Side-chain replacements in a nanobody against an OmpA-like domain

The target is an OmpA-like domain-containing protein from Gammaproteobacteria.

Target sequence: MKQLTLIILFLTGINVAYAQTTLPFPTTEAEIVQALTPQPDSQRQRKGFGTEGKGVKAIRDDNPKVGALILFDFNSAQIKSESYSLLREFANALQGGLSDTQIIIAGHTDNSGTEAYNLKLSKQRARAVRAFLISAYDIADNRLTIKAFGESQPIETNNTESGQMKNRRVEFIRE

Starting nanobody, numbered sequentially and not by an antibody scheme: EVQLVESGGGLVQAGGSLRLSCVASGIFLGDGIFAWYRQPPGNERDWVATIGDDVTFYADSVKGRFTVSRDNAKNTLYLQMNSLEPEDTATYYCWDGDDKIWGQGTLVTVSS

Folding the sequences together gives this model.
């Protein structure tokens, strides 16, 4: 009977769509701006026959978002200095090509530890990233809000170190 | 009324130490983002250090020499400055990131 569960998840098309929309991890200002710029729709048509269109597309609910592998001390929200250059690229993007945007900073963990602990840790890490951008780069505080998901939103398997590393991430989400 | 008042500045010889204080009234310093900035004579204001809930950040020019901290019982933000150099000469300001309020500044002069 385990096949029925697998078939339902595999055949819904949800797996295919999510497999095609991998979270990008840009590391330069230009890549960050590009990844957080919504794609324009094609023209909408109409009906005519008449017309119609519709809007197809498709792309609603999909706010642009990117991941960042920001390094923290073990069990801590203290940002390691190795990540300052990446955060500078995000700050430069927010001061330049994204200067008119509202951004959610979302914290995530792997599945090591309890859910309650990881929810708190992810919140503290998102706050730390926000605090760094506001103070070191003078990003307006009302442009940056935080969310915290702990371990509840993995993007890779937690059964490998490589997957856990990608799950231990901060996401920047354009509202 | 929200106020931030810096103190502890003065004249100190190179290699010396100084501790600046920033006393807050009208807000609670135990919550939020607070920072120290400095303005060297004739120059723009530069970021020095930040303290958030459980984290601190430092500009590269002061890392290892300066330490930011706070005492919630006294509602006071501190900047401990060690191994001072003449290039650290500036007016030092504390800053409340949430309310965007600056203190009045305290002058630090480092002589050789």

All structures and binding effects described here are computed, and none has been measured.

1. I33Q, in CDR1 of the starting nanobody, decreases predicted affinity. The isoleucine rests against target A131, whereas with glutamine the model finds no reliable binding arrangement. Alanine offers only a methyl group, so a polar amide is probably a poor partner for it. The starting design remains the template, the best design so far and the one on which the next variant is built.

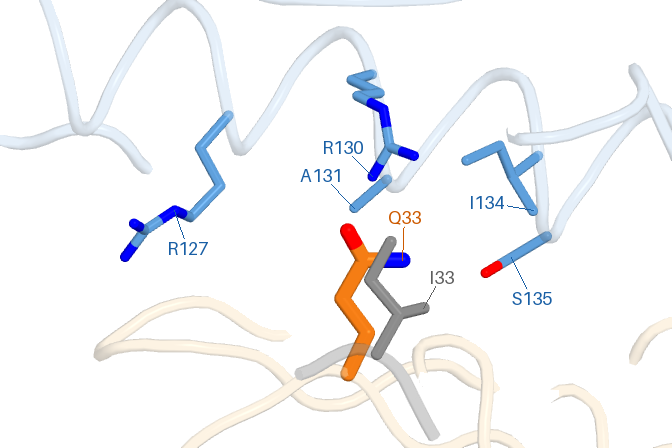
I33Q, with the old side chain in gray, the new one in orange, and target R127, R130, A131, I134 and S135 in blue. In every panel, a dashed line is a polar contact in that particular model; the discussion ignores those that don't recur across predictions.

2. F57I, in CDR2, is predicted to bind worse. In the template, the phenylalanine lies across a nonpolar patch formed by target I79, A128, A131 and F132. The variant cannot be placed with confidence, so its contacts are unknown. Isoleucine is also hydrophobic, but its smaller, branched side chain probably cannot cover the same surface as a flat ring.

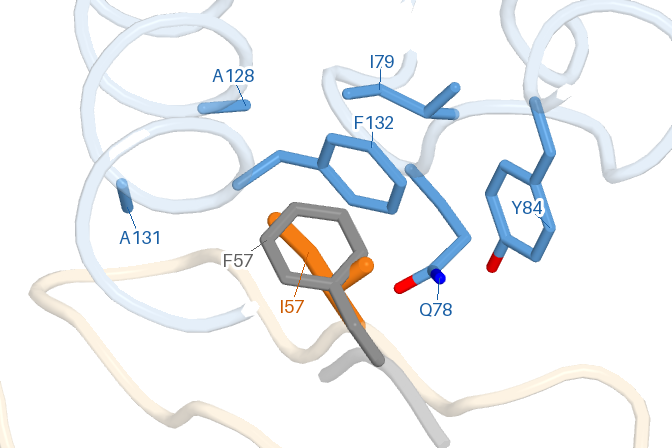
F57I, shown with target Q78, I79, Y84, A128, A131 and F132.

3. F57N gives a predicted loss, and the position of the nanobody on the target becomes uncertain. Asparagine removes the ring that meets target I79, A128, A131 and F132 and substitutes a short amide. Burying an amide is costly unless new hydrogen bonds replace those it makes with water, and these nonpolar side chains offer none. The template keeps F57.

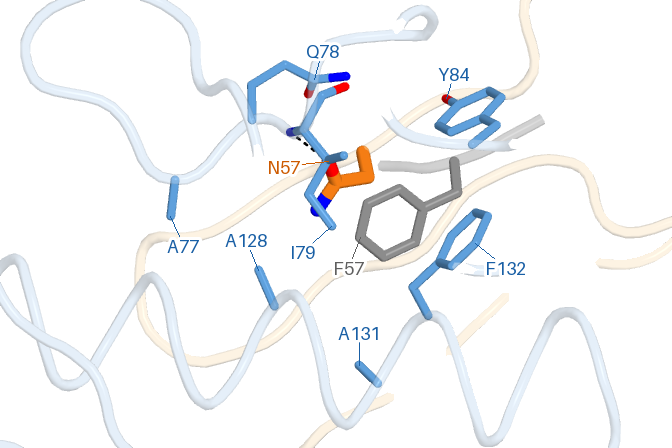
F57N, shown with target A77, Q78, I79, Y84, A128, A131 and F132.

4. I33L produces a large predicted gain. Isoleucine touches target A131, and leucine keeps that contact while also reaching target I134. The two side chains have the same atoms, but leucine branches one carbon farther from the backbone, which may let it settle more closely against this helix. Shape can matter even when size and polarity stay the same. This variant becomes the template.

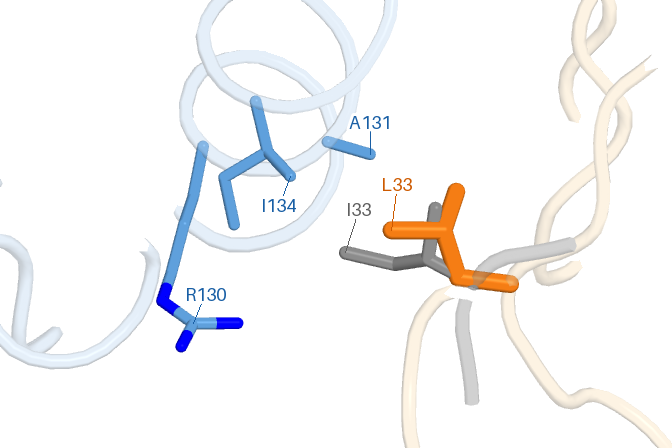
I33L beside target R130, A131 and I134.

5. With V55I, in CDR2, the nanobody is less likely to bind, by the model. Valine contacts target A77 and Q78 in the template, while isoleucine keeps A77 and exchanges Q78 for A128. The extra carbon thus shifts some packing from a target loop to a helix. These contacts do not make clear why the result is unfavorable, and V55 stays.

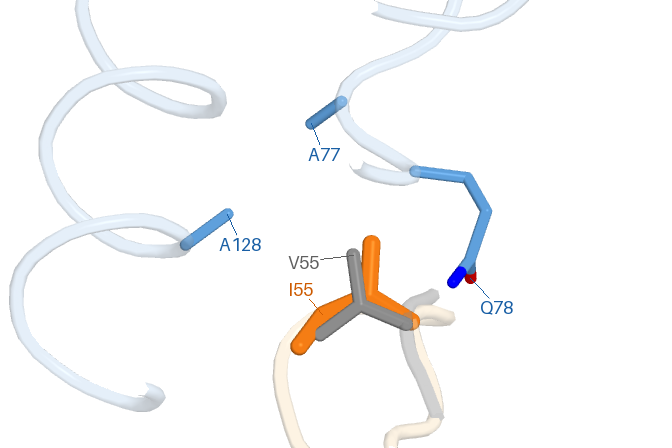
V55I near target A77, Q78 and A128.

6. L33W leaves predicted affinity about the same. Leucine sits against target A131 and I134, whereas tryptophan covers R127, A128 and A131, farther back along the same helix. Elsewhere, binder K63 loses a hydrogen bond to target S81, and binder W95 loses its contact with target S135. The large ring is accommodated, but what it adds may be offset by what is given up. The template retains L33.

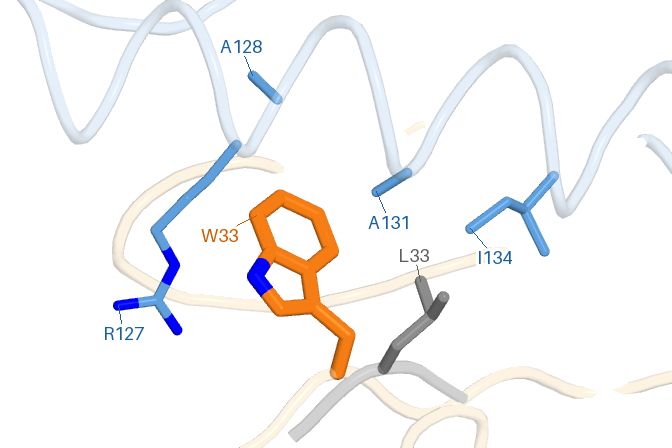
L33W with target R127, A128, A131 and I134.

7. W95S, in CDR3, sharply decreases predicted affinity. The template's tryptophan lies against target I134 and S135, and the serine variant yields no dependable model of the complex. Serine is far too small to fill the space of an indole ring, so the likely cause is lost packing on this part of the helix. The ring may also help to support the nanobody's own binding surface.

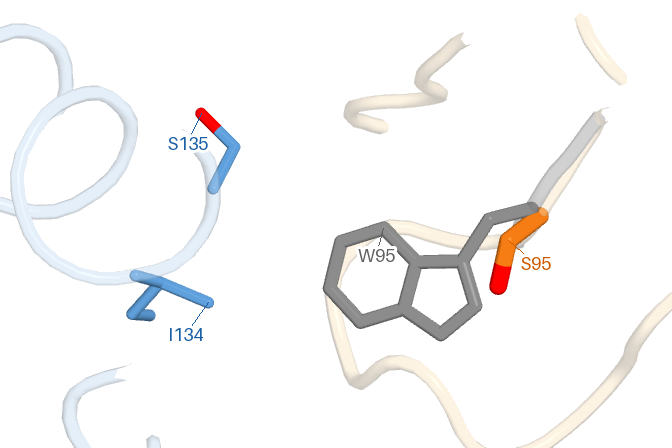
W95S laid onto the template's pose, with target I134 and S135.

8. D53E, in CDR2, is predicted to bind far better. Aspartate forms a salt bridge with target R127, and glutamate pairs with the same arginine, so a change of partner cannot explain the result. One possibility is that the extra methylene group lets the charges meet with better geometry or less strain on the loop. The replacement is carried forward, and the template is now I33L+D53E.

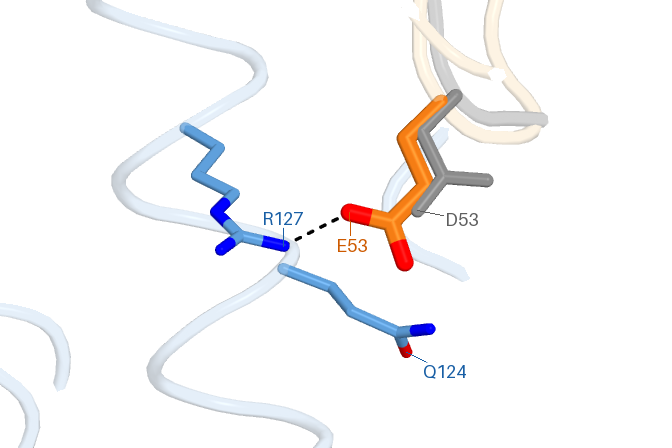
D53E alongside target Q124 and R127.

9. Y58L, also in CDR2, brings a predicted loss. Tyrosine only grazes target Y84, and leucine does the same, so direct contacts do not account for the difference. The tyrosine may instead help to hold the neighboring binder F57 and its strand in place. Y58 remains in the template.

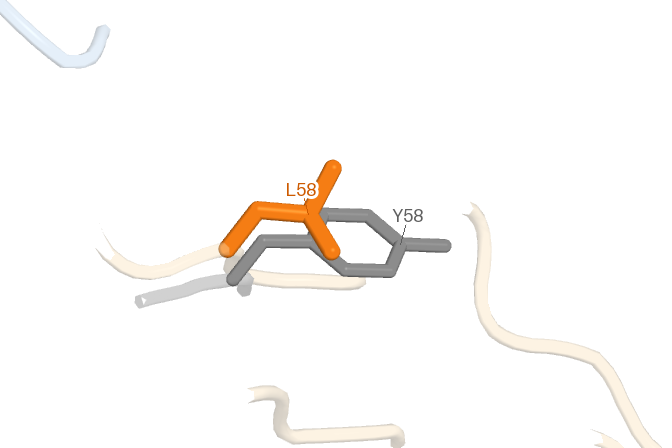
Y58L, with no target residue near enough to be drawn.

10. T50Y, in CDR2, makes the nanobody far less likely to bind, by the model. Threonine both fits against target S135 and forms a hydrogen bond with it, while the tyrosine variant has no convincing docked position. Tyrosine also has a hydroxyl, but carries it at the far end of a rigid ring. It probably overshoots the serine and crowds a closely fitted part of the interface.

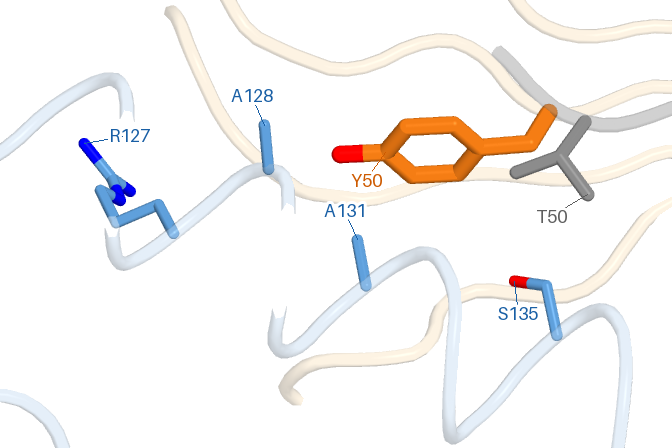
T50Y, shown with target R127, A128, A131 and S135.

11. D54Q makes no appreciable difference to predicted affinity. Before and after the replacement, this CDR2 side chain has only glancing contact with target Q78 and Q124. Its negative charge therefore seems to contribute little, as might be expected at a rim where water can surround either polar group. The template keeps D54.

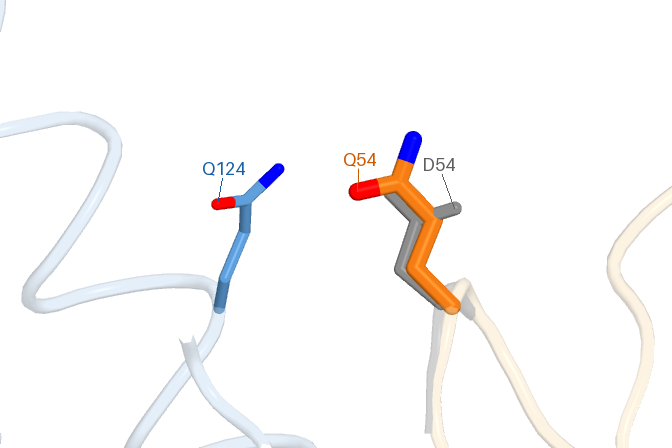
D54Q next to target Q124.

12. L33F is predicted to bind about as well as the template. Here leucine contacts target A131, and phenylalanine extends over A131, I134 and S135. Binder K100 also gains packing against target D141, but binder F57 loses its contact with target A131, and binder W95 loses that with target S135. As with tryptophan, a larger ring appears to redistribute packing among its neighbors without a net benefit, and L33 stays.

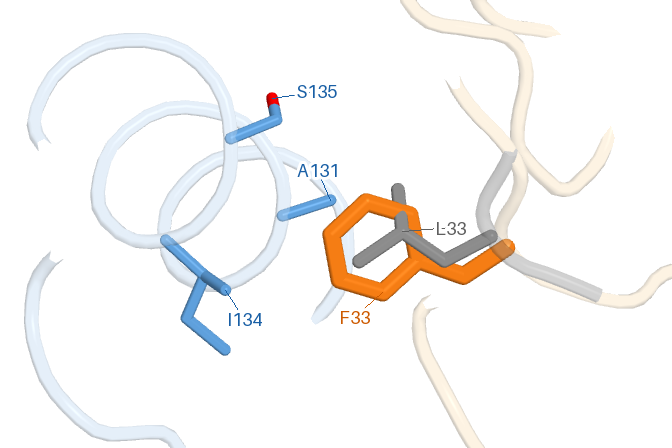
L33F beside target A131, I134 and S135.

13. F57I, now made on the I33L+D53E template, gives a large predicted loss. The phenylalanine here spans target I79, Y84, A128, A131 and F132, and without it the model again fails to settle on a binding arrangement. The improvements at binder positions 33 and 53 do not make the ring dispensable. It plausibly serves as an anchor, since it joins parts of the target that lie far apart in sequence.

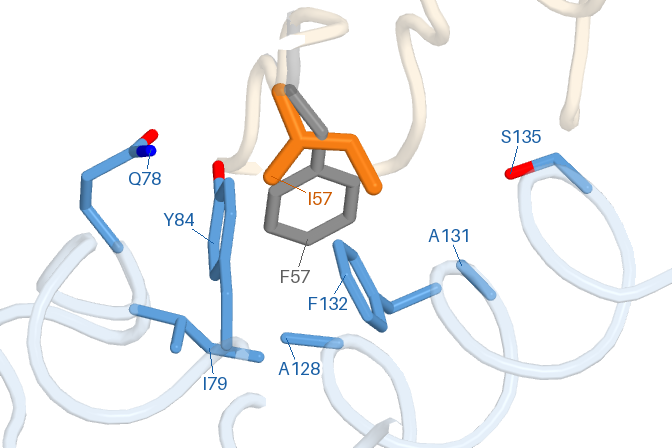
F57I laid onto the template's pose, with target Q78, I79, Y84, A128, A131, F132 and S135.

14. With T56Q, in CDR2, predicted affinity is essentially unchanged. Both threonine and glutamine form a hydrogen bond to target Q78 through their backbone. A main-chain bond can survive a new side chain as long as the local conformation holds, which probably explains the tolerance. The replacement is not carried forward.

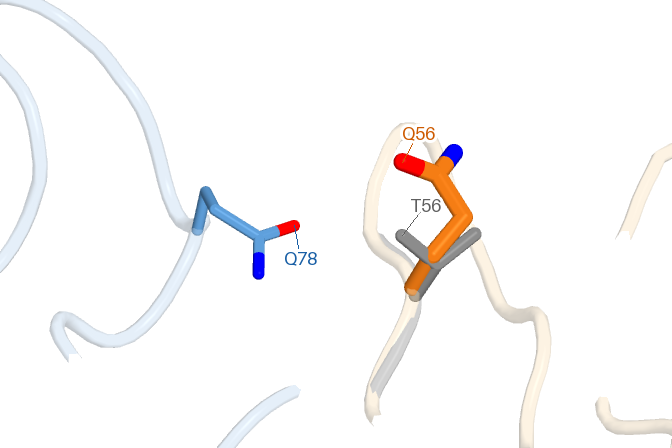
T56Q with target Q78.

15. V55W yields neither a clear predicted gain nor a loss. Valine touches target A77 in the current template, while tryptophan spreads over A77, Q78, A128 and A131. A wider contact surface is thus no guarantee of improvement. The room available for tryptophan also argues against simple bulk as the reason for the earlier result with isoleucine. V55 is retained.

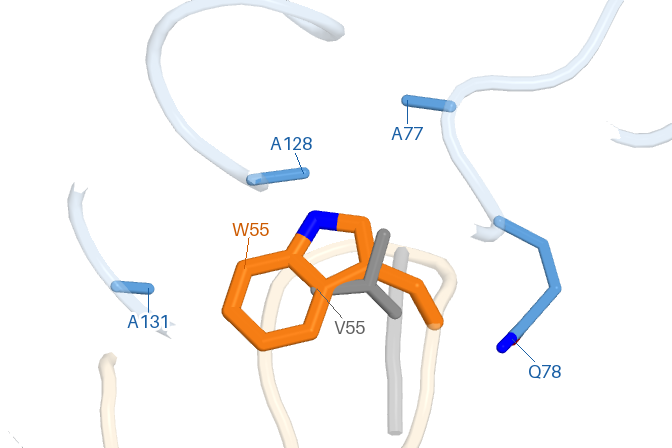
V55W near target A77, Q78, A128 and A131.

16. G52V, in CDR2, increases predicted affinity. Glycine has no lasting contact with the target, whereas valine reaches target A131. Nearby, binder E53 gains a hydrogen bond to target Q124 and packing against target R127, and binder V55 gains contact with target Q78. In exchange, binder F57 no longer touches target A131, and binder K63 loses its hydrogen bond to target S81. Valine may both fill a small gap and restrain the loop. The template becomes I33L+G52V+D53E.

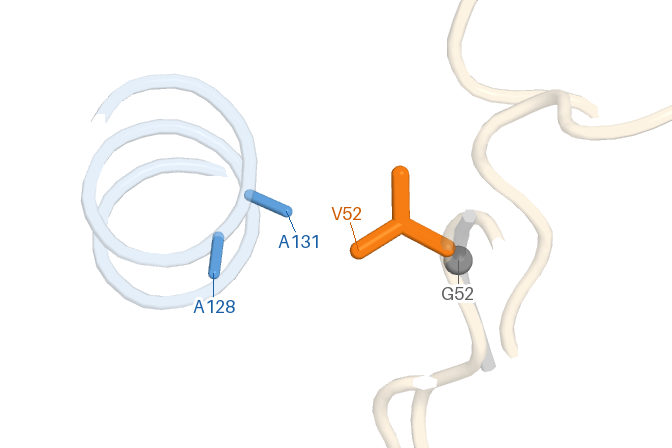
G52V alongside target A128 and A131.

17. T50R is predicted to bind far worse. The template's threonine still makes close contact and a hydrogen bond with target S135, but no trustworthy complex emerges with arginine. Although arginine is a good hydrogen-bond donor, it is long and its charge is costly to bury. Together with the tyrosine variant, this suggests that the site has room only for a compact side chain.

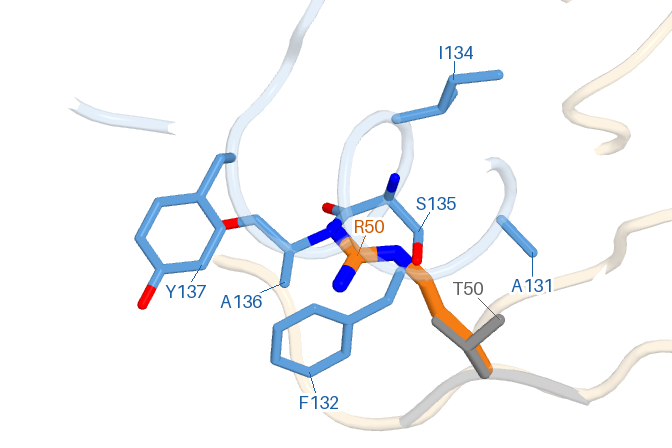
T50R laid onto the template's pose, with target A131, F132, I134, S135, A136 and Y137.

18. After D31T, in CDR1, predicted affinity stays about level. Aspartate forms a salt bridge with target R127, while threonine makes no persistent contact with the target. The bridge may be worth little because binder E53 already pairs with that arginine in the template, or because water weakens an exposed pair of charges. The template is unchanged.

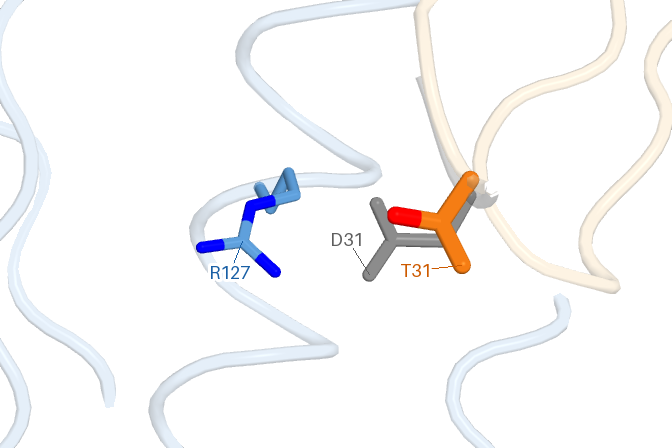
D31T next to target R127.

The best design overall is I33L+G52V+D53E, which is predicted to bind far better than the starting nanobody and has a confidently modelled interface.

Final sequence: EVQLVESGGGLVQAGGSLRLSCVASGIFLGDGLFAWYRQPPGNERDWVATIVEDVTFYADSVKGRFTVSRDNAKNTLYLQMNSLEPEDTATYYCWDGDDKIWGQGTLVTVSS

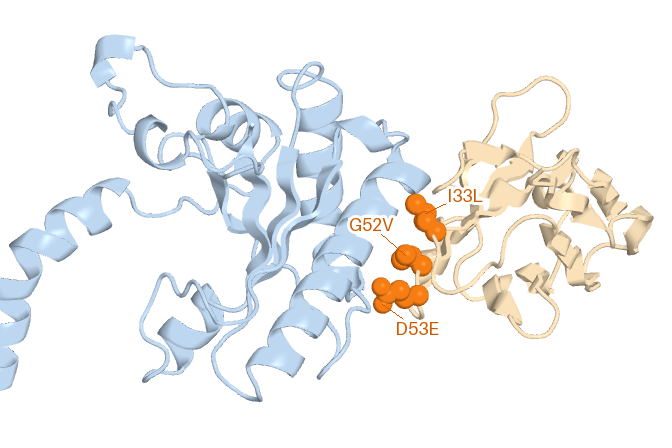
The whole final complex, with the target in pale blue, the nanobody in pale orange, and the side chains that differ from the start as orange spheres.

Against this target, the predictions favor a binder that covers the helix face from Q124 to A136, and the adjoining A77 to I79 loop, with well-fitted nonpolar side chains. Binder F57 supplies an aromatic ring for target I79, Y84, A128 and F132, and binder W95 supplies another for target I134. Around target A131, the model prefers valine to glycine at binder position 52 and leucine to isoleucine at position 33, where aromatic rings are tolerated but add nothing over leucine.

Among polar contacts, the predictions favor the longer acid, glutamate, at binder position 53 for target R127 and Q124, and a compact threonine at position 50 for target S135. In the nanobody framework, Y37 forms a hydrogen bond to the backbone of target S135 and W47 rests on target S135 and A136, while K100 in CDR3 pairs with target D141. No variant tests how much these three binder residues contribute.

Binder positions 31, 54 and 56 tolerate the polar replacements tried. The predictions argue against smaller side chains at 57 or 95, bulky ones at 50, glutamine at 33, isoleucine at 55 and leucine at 58. They favor keeping the aromatic contacts and the close fit at target S135, with small adjustments of shape and reach around them.